The site considered here, on the co-chaperonin GroES from a Poribacteria bacterium, posed a problem of desolvation. Much of it consisted of polar and charged loop residues, and a binder had to compensate for the water it displaced from them. An 82-residue helical minibinder was edited against this surface, each mutant being made from, and compared with, the working design, the best obtained up to that point. Nothing was measured at the bench: all structures and effects on binding were computed.

Target sequence: MEFQPLDDRVLVKLLDEPEEQSAGKIIIPETARQPQRRAEVVAVGTDEELKDLIKVGDTILIDQYSDTPITIEGEEFYIVERSGILGVFKKE

Starting binder sequence: SRPRRAAERVLEIADRRFGLSERQRRNLRRDATALAEVAERKGYSNEEEYAFMRDGVNAMKRGGSPEAGTRYFRDKAREVAQ

The two are predicted to dock like this:
Amino acid sequence: MEFQPLDDRVLVKLLDEPEEQSAGKIIIPETARQPQRRAEVVAVGTDEELKDLIKVGDTILIDQYSDTPITIEGEEFYIVERSGILGVFKKE
Amino acid sequence: SRPRRAAERVLEIADRRFGLSERQRRNLRRDATALAEVAERKGYSNEEEYAFMRDGVNAMKRGGSPEAGTRYFRDKAREVAQ
Repeated sequence: MEFQPLDDRVLVKLLDEPEEQSAGKIIIPETARQPQRRAEVVAVGTDEELKDLIKVGDTILIDQYSDTPITIEGEEFYIVERSGILGVFKKE
Repeated sequence: SRPRRAAERVLEIADRRFGLSERQRRNLRRDATALAEVAERKGYSNEEEYAFMRDGVNAMKRGGSPEAGTRYFRDKAREVAQ
């Protein structure tokens, strides 16, 4: 079953942040927490302007608390509205 | 503090979306801070705390009001505190 976001929504997978390693046990200060999250775009909503700005496969930065978890076929994805997307990383 | 910073971020989101009155701001701050504080006291992970706060933001979106978030934070804090 394929999920198609509507309007200004984007379906993403969150990218792993560099977490503490068991070896070396890094204590991350609270200022180093990752309030914004990076994510890979899996599907783009139907809004034409959104489709011009964001493409499947892009890496985007998501504002804190702007994601909504959704499970599709046992795998965790997230929905984010355009207003919660801070930017798109460019490969150049 | 970390709980206060998390609550202030929730308030920023809520204010942008709804335009908070003084009463709404006070209530939301109180209950969001309380959840973050009790979660830290009970030893929840950073990811679990994030999810608690995110779920409160999503509750406001679903309910269309800041009060839906305040209610979520209050109820969840009580649940977490046992």

The first mutant, p.Arg2Val with p.Glu47Lys, left predicted affinity essentially unchanged. In binder helix 1, Arg2 had lain near the like-charged target Arg33, whereas valine rested against target Thr31. In helix 3, lysine gave up the salt bridge from Glu47 to target Arg37. Gain and loss may have cancelled, and neither edit was kept.

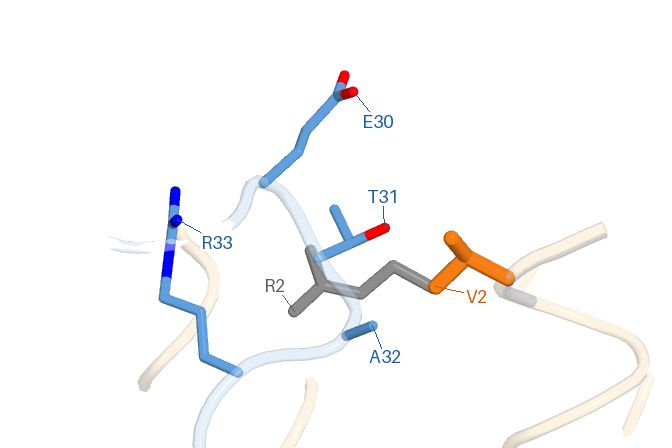
The p.Arg2Val edit beside target Glu30 to Arg33, with the old side chain gray, the new one orange and target residues blue. The close-ups each come from a single predicted structure, whose polar contacts are dashed; some don't hold up in repeat predictions, and the text doesn't count them.

With p.Ala6Ser and p.Glu49Phe, predicted affinity was higher. Binder Ala6, in helix 1, had only grazed target Tyr65, but serine hydrogen-bonded to it. In helix 3, Phe49 brushed the same tyrosine, where glutamate had made no lasting contact. Either the new hydrogen bond or a less polar setting for the ring could have helped, and both edits entered the working design.

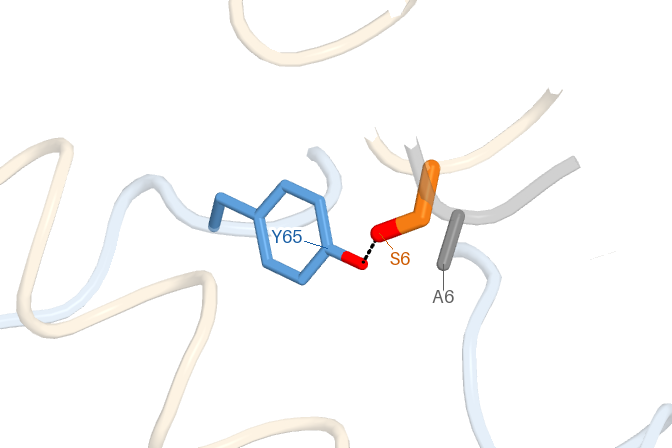
The p.Ala6Ser edit beside target Tyr65.

Combining p.Ile13Val, p.Tyr50Val and p.Asn58Gln gave far lower predicted affinity, and the mutant was discarded. Binder Ile13 and Tyr50 had lain against target Tyr65, with Tyr50 also hydrogen-bonding to its backbone and to target Asp67. Binder Asn58 had hydrogen-bonded to target Thr68 and the Asp67 backbone. No reliable complex emerged, but the valines plausibly left gaps, while the longer glutamine may have misplaced its amide.

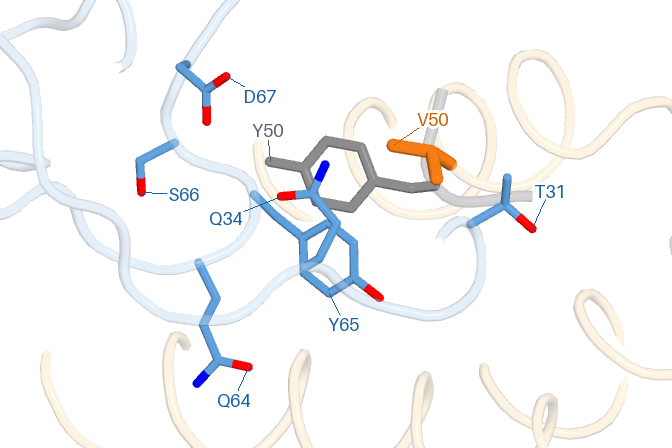
The p.Tyr50Val edit near target Gln64 to Asp67.

For p.Arg17Ile with p.Arg54His, predicted affinity was also far lower, and neither was retained. Binder Arg17, in helix 1, had formed a salt bridge with target Glu81. Arg54, in helix 3, had formed another with target Asp67 while lying along Tyr65 and Pro69. The mutant's placement was uncertain, but shorter, largely uncharged side chains were unlikely to sustain these pairings.

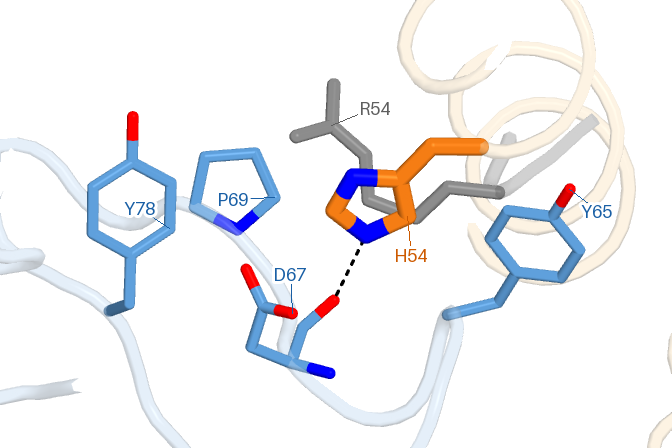
The p.Arg54His edit with target Tyr65, Asp67, Pro69 and Tyr78.

The mutant carrying p.Tyr50Leu, p.Arg54Met and p.Lys61Phe had much lower predicted affinity and was set aside. Binder Lys61 had merely skimmed target Ser66 and Glu81, but Tyr50 and Arg54 had both made polar contacts with target Asp67. No dependable arrangement was found, perhaps because leucine and methionine supplied hydrophobic bulk without the hydroxyl or the charge.

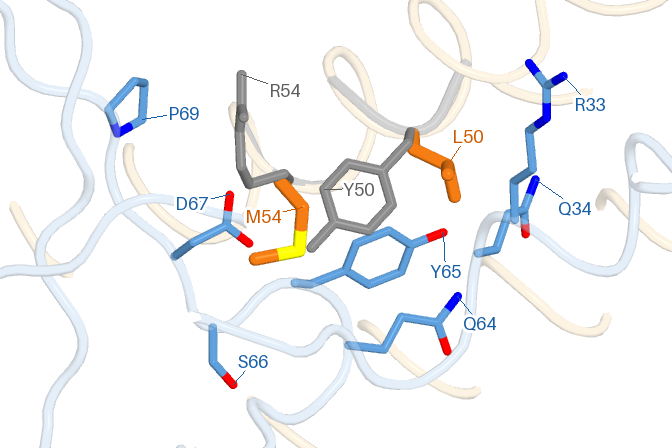
The p.Tyr50Leu and p.Arg54Met edits, laid onto the earlier design's pose, near target Tyr65, Asp67 and Pro69.

Introducing p.Arg2Glu and p.Asn46Asp made little difference to predicted affinity. Neither position had steadily engaged the target in the working design. Binder Glu2 now met target Thr31, and Asp46 in helix 3 formed a salt bridge with target Arg33, but binder Ser6 lost its hydrogen bond to target Tyr65. That loss may have offset the new contacts, and the working design stood.

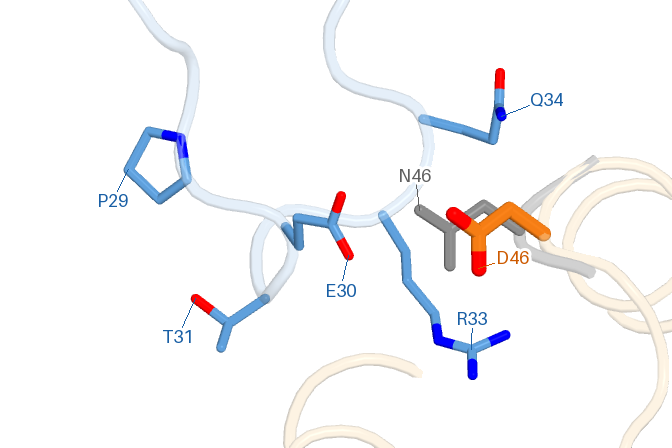
The p.Asn46Asp edit near target Glu30, Thr31 and Arg33.

Together, p.Asn46Glu, p.Phe49Ala and p.Val57Arg lowered predicted affinity sharply and were rejected. In binder helix 3, Val57 had sat against target Tyr65, Phe49 had touched it lightly, and Asn46 had lacked a steady partner. The mutant could not be positioned with confidence. A long, charged arginine may have crowded the ring, although its effect was not isolated.

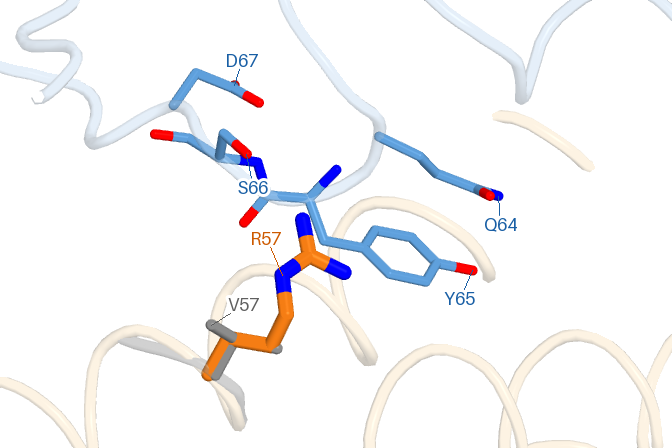
The p.Val57Arg edit, laid onto the earlier design's pose, beside target Gln64 to Asp67.

Pairing p.Arg9Lys with p.Asn46Glu gave far higher predicted affinity, and this mutant became the working design. In binder helix 1, Lys9 preserved the arginine's salt bridge to target Asp63 and its packing against Gln64 and Tyr65. Binder Glu46 only just reached target Thr31. These contacts did not explain so large a gain, but the result suggested that Glu46 alone had not caused the preceding loss.

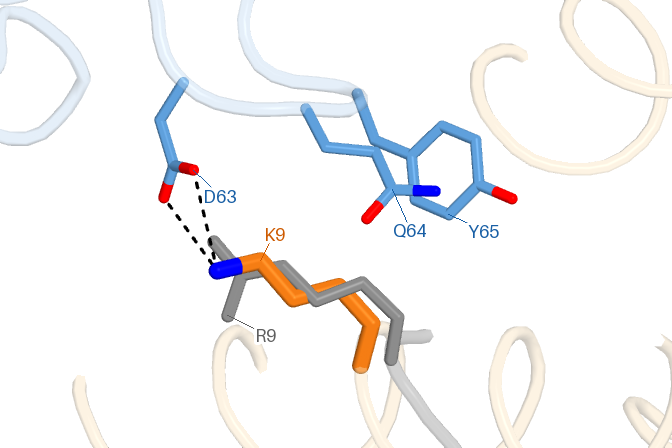
The p.Arg9Lys edit with target Asp63, Gln64 and Tyr65.

After p.Phe49Met and p.Val57Ala, predicted affinity was lower, so neither was carried forward. Binder Met49 lost the phenylalanine's light contact with target Tyr65, and Ala57 scarcely reached the residue that valine had packed against. Thinner hydrophobic cover around this tyrosine was the likely cost.

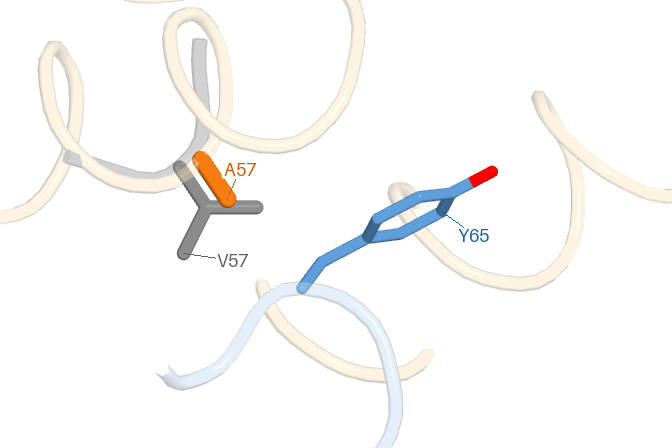
The p.Val57Ala edit beside target Tyr65.

The edits p.Ser6Leu, p.Arg17His and p.Asn58Met yielded much lower predicted affinity and were dropped. Each replaced a polar partner of the target: serine for Tyr65, arginine for Glu81, and asparagine for Thr68 and the Asp67 backbone. The new binding geometry was unresolved, but leucine and methionine could not donate equivalent hydrogen bonds, and histidine was a poor substitute for a full charge.

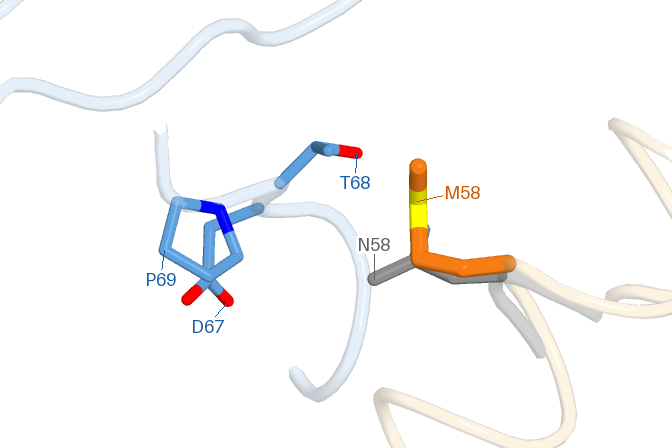
The p.Asn58Met edit, laid onto the earlier design's pose, with target Asp67, Thr68 and Pro69.

With p.Lys9Tyr, p.Phe49Arg and p.Asn58Gln, predicted affinity was far lower, leaving the working design unchanged. Tyrosine removed the charge that had paired with target Asp63, arginine introduced one near target Tyr65, and glutamine lengthened the side chain that had bonded to target Asp67 and Thr68. Any of these could have contributed, and no trustworthy complex was obtained.

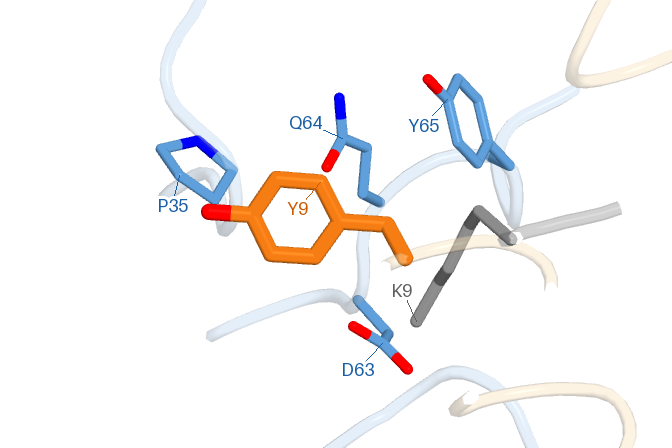
The p.Lys9Tyr edit with target Pro35, Asp63, Gln64 and Tyr65.

A mutant bearing p.Val10Phe and p.Arg54Phe showed greatly lowered predicted affinity and was not kept. Binder Val10, in helix 1, and Arg54 had both bordered target Tyr65. Although the mutant's contacts could not be established, the rigid rings may have overfilled that space, and phenylalanine could not replace the salt bridge to target Asp67.

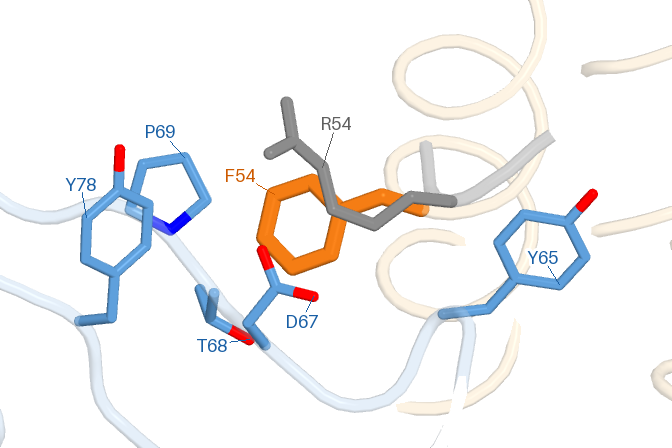
The p.Arg54Phe edit, laid onto the earlier design's pose, with target Tyr65, Asp67, Thr68 and Pro69.

When p.Arg17Phe accompanied p.Arg54Phe, predicted affinity was again far lower, and both were discarded. The charges facing target Glu81 and Asp67 were gone, and no convincing binding mode remained. As with isoleucine and histidine earlier, losing these salt bridges was a plausible cause, though their separate contributions stayed unknown.

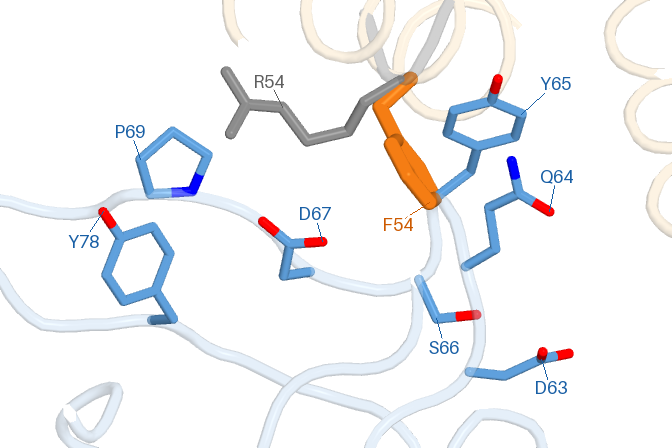
The p.Arg54Phe edit, laid onto the earlier design's pose, near target Asp63 to Asp67, Pro69 and Tyr78.

The combination of p.Ser6Leu, p.Met53Leu and p.Val57Ser had much lower predicted affinity and was not adopted. All the replaced residues had engaged target Tyr65, serine through a hydrogen bond and the others through nonpolar contact from helix 3. The mutant's orientation was doubtful, but moving the hydroxyl from position 6 to 57 and exchanging flexible methionine for branched leucine probably spoiled the fit.

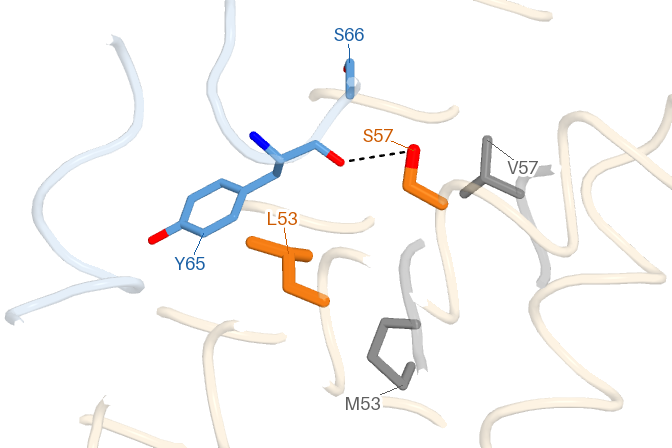
The p.Val57Ser and p.Met53Leu edits beside target Tyr65 and Ser66.

The mutant carrying p.Val38Ala, p.Gly43Pro and p.Glu46Trp had higher predicted affinity and became the working design. Where glutamate had grazed target Thr31, binder Trp46 spread across target Glu30, Arg33 and Pro35, with a backbone hydrogen bond to Glu30. Binder Glu47 also gained a salt bridge to target Arg33, and binder Tyr50 settled against target Arg37. The broad indole probably extended the interface. Binder positions 38, in helix 2, and 43, in a loop, made no steady contact before or after, but could have acted through the fold.

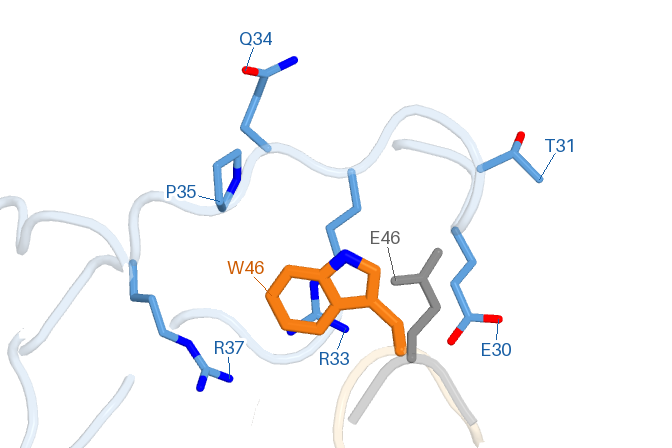
The p.Glu46Trp edit with target Glu30, Arg33, Pro35 and Arg37.

With p.Ser6Asp and p.Trp46Asp, predicted affinity was far lower, and neither edit was retained. Binder Asp6 hydrogen-bonded to target Gln64 and Tyr65 and lay against the tyrosine, yet binder Ile13 and Val57 lost contact with it. Asp46 only brushed target Pro29 and Arg33, forfeiting the tryptophan's packing. The added hydrogen bonding apparently did not repay these losses.

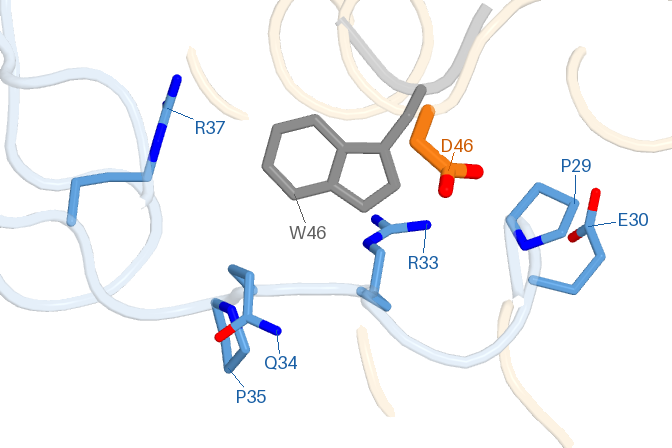
The p.Trp46Asp edit with target Pro29, Glu30, Arg33 and Pro35.

The best design overall therefore carried p.Ala6Ser, p.Arg9Lys, p.Val38Ala, p.Gly43Pro, p.Asn46Trp and p.Glu49Phe relative to the start. Its predicted affinity was far higher than the starting binder's, and its interface was modelled with confidence.

Final binder sequence: SRPRRSAEKVLEIADRRFGLSERQRRNLRRDATALAEAAERKPYSWEEFYAFMRDGVNAMKRGGSPEAGTRYFRDKAREVAQ

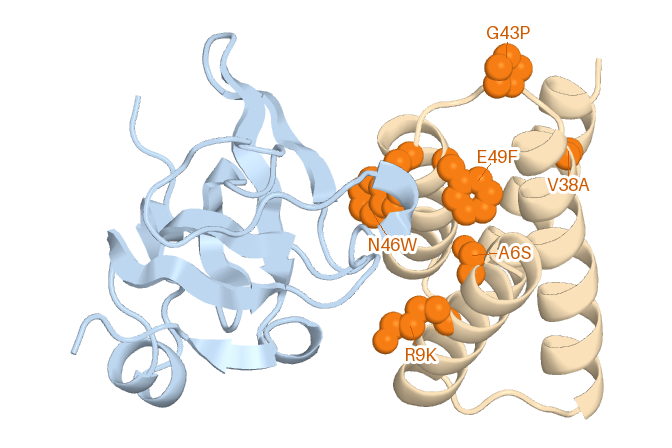
The whole final complex, with the target pale blue, the binder pale orange and side chains differing from the start as orange spheres.

Because edits always came in groups, the preferences at single positions remained inferences. The predictions favored enclosing target Tyr65 with the binder's nonpolar Val10, Ile13, Met53 and Val57, with Phe49 at the rim and a small hydrogen-bonding serine at position 6. Around this core, they favored positive side chains at binder positions 9, 17 and 54, facing target Asp63, Glu81 and Asp67 respectively, and Tyr50 and Asn58 to hydrogen-bond with the target's backbone and side chains. At the edge, the preferred binder had a broad aromatic residue at 46 against target Glu30, Arg33 and Pro35, and an acid at 47 facing target Arg33 and Arg37. The changes to avoid, on these predictions, were shrinking, overfilling or adding charge to the tyrosine's enclosure, and trading the surrounding salt bridges and hydrogen bonds for hydrophobic bulk.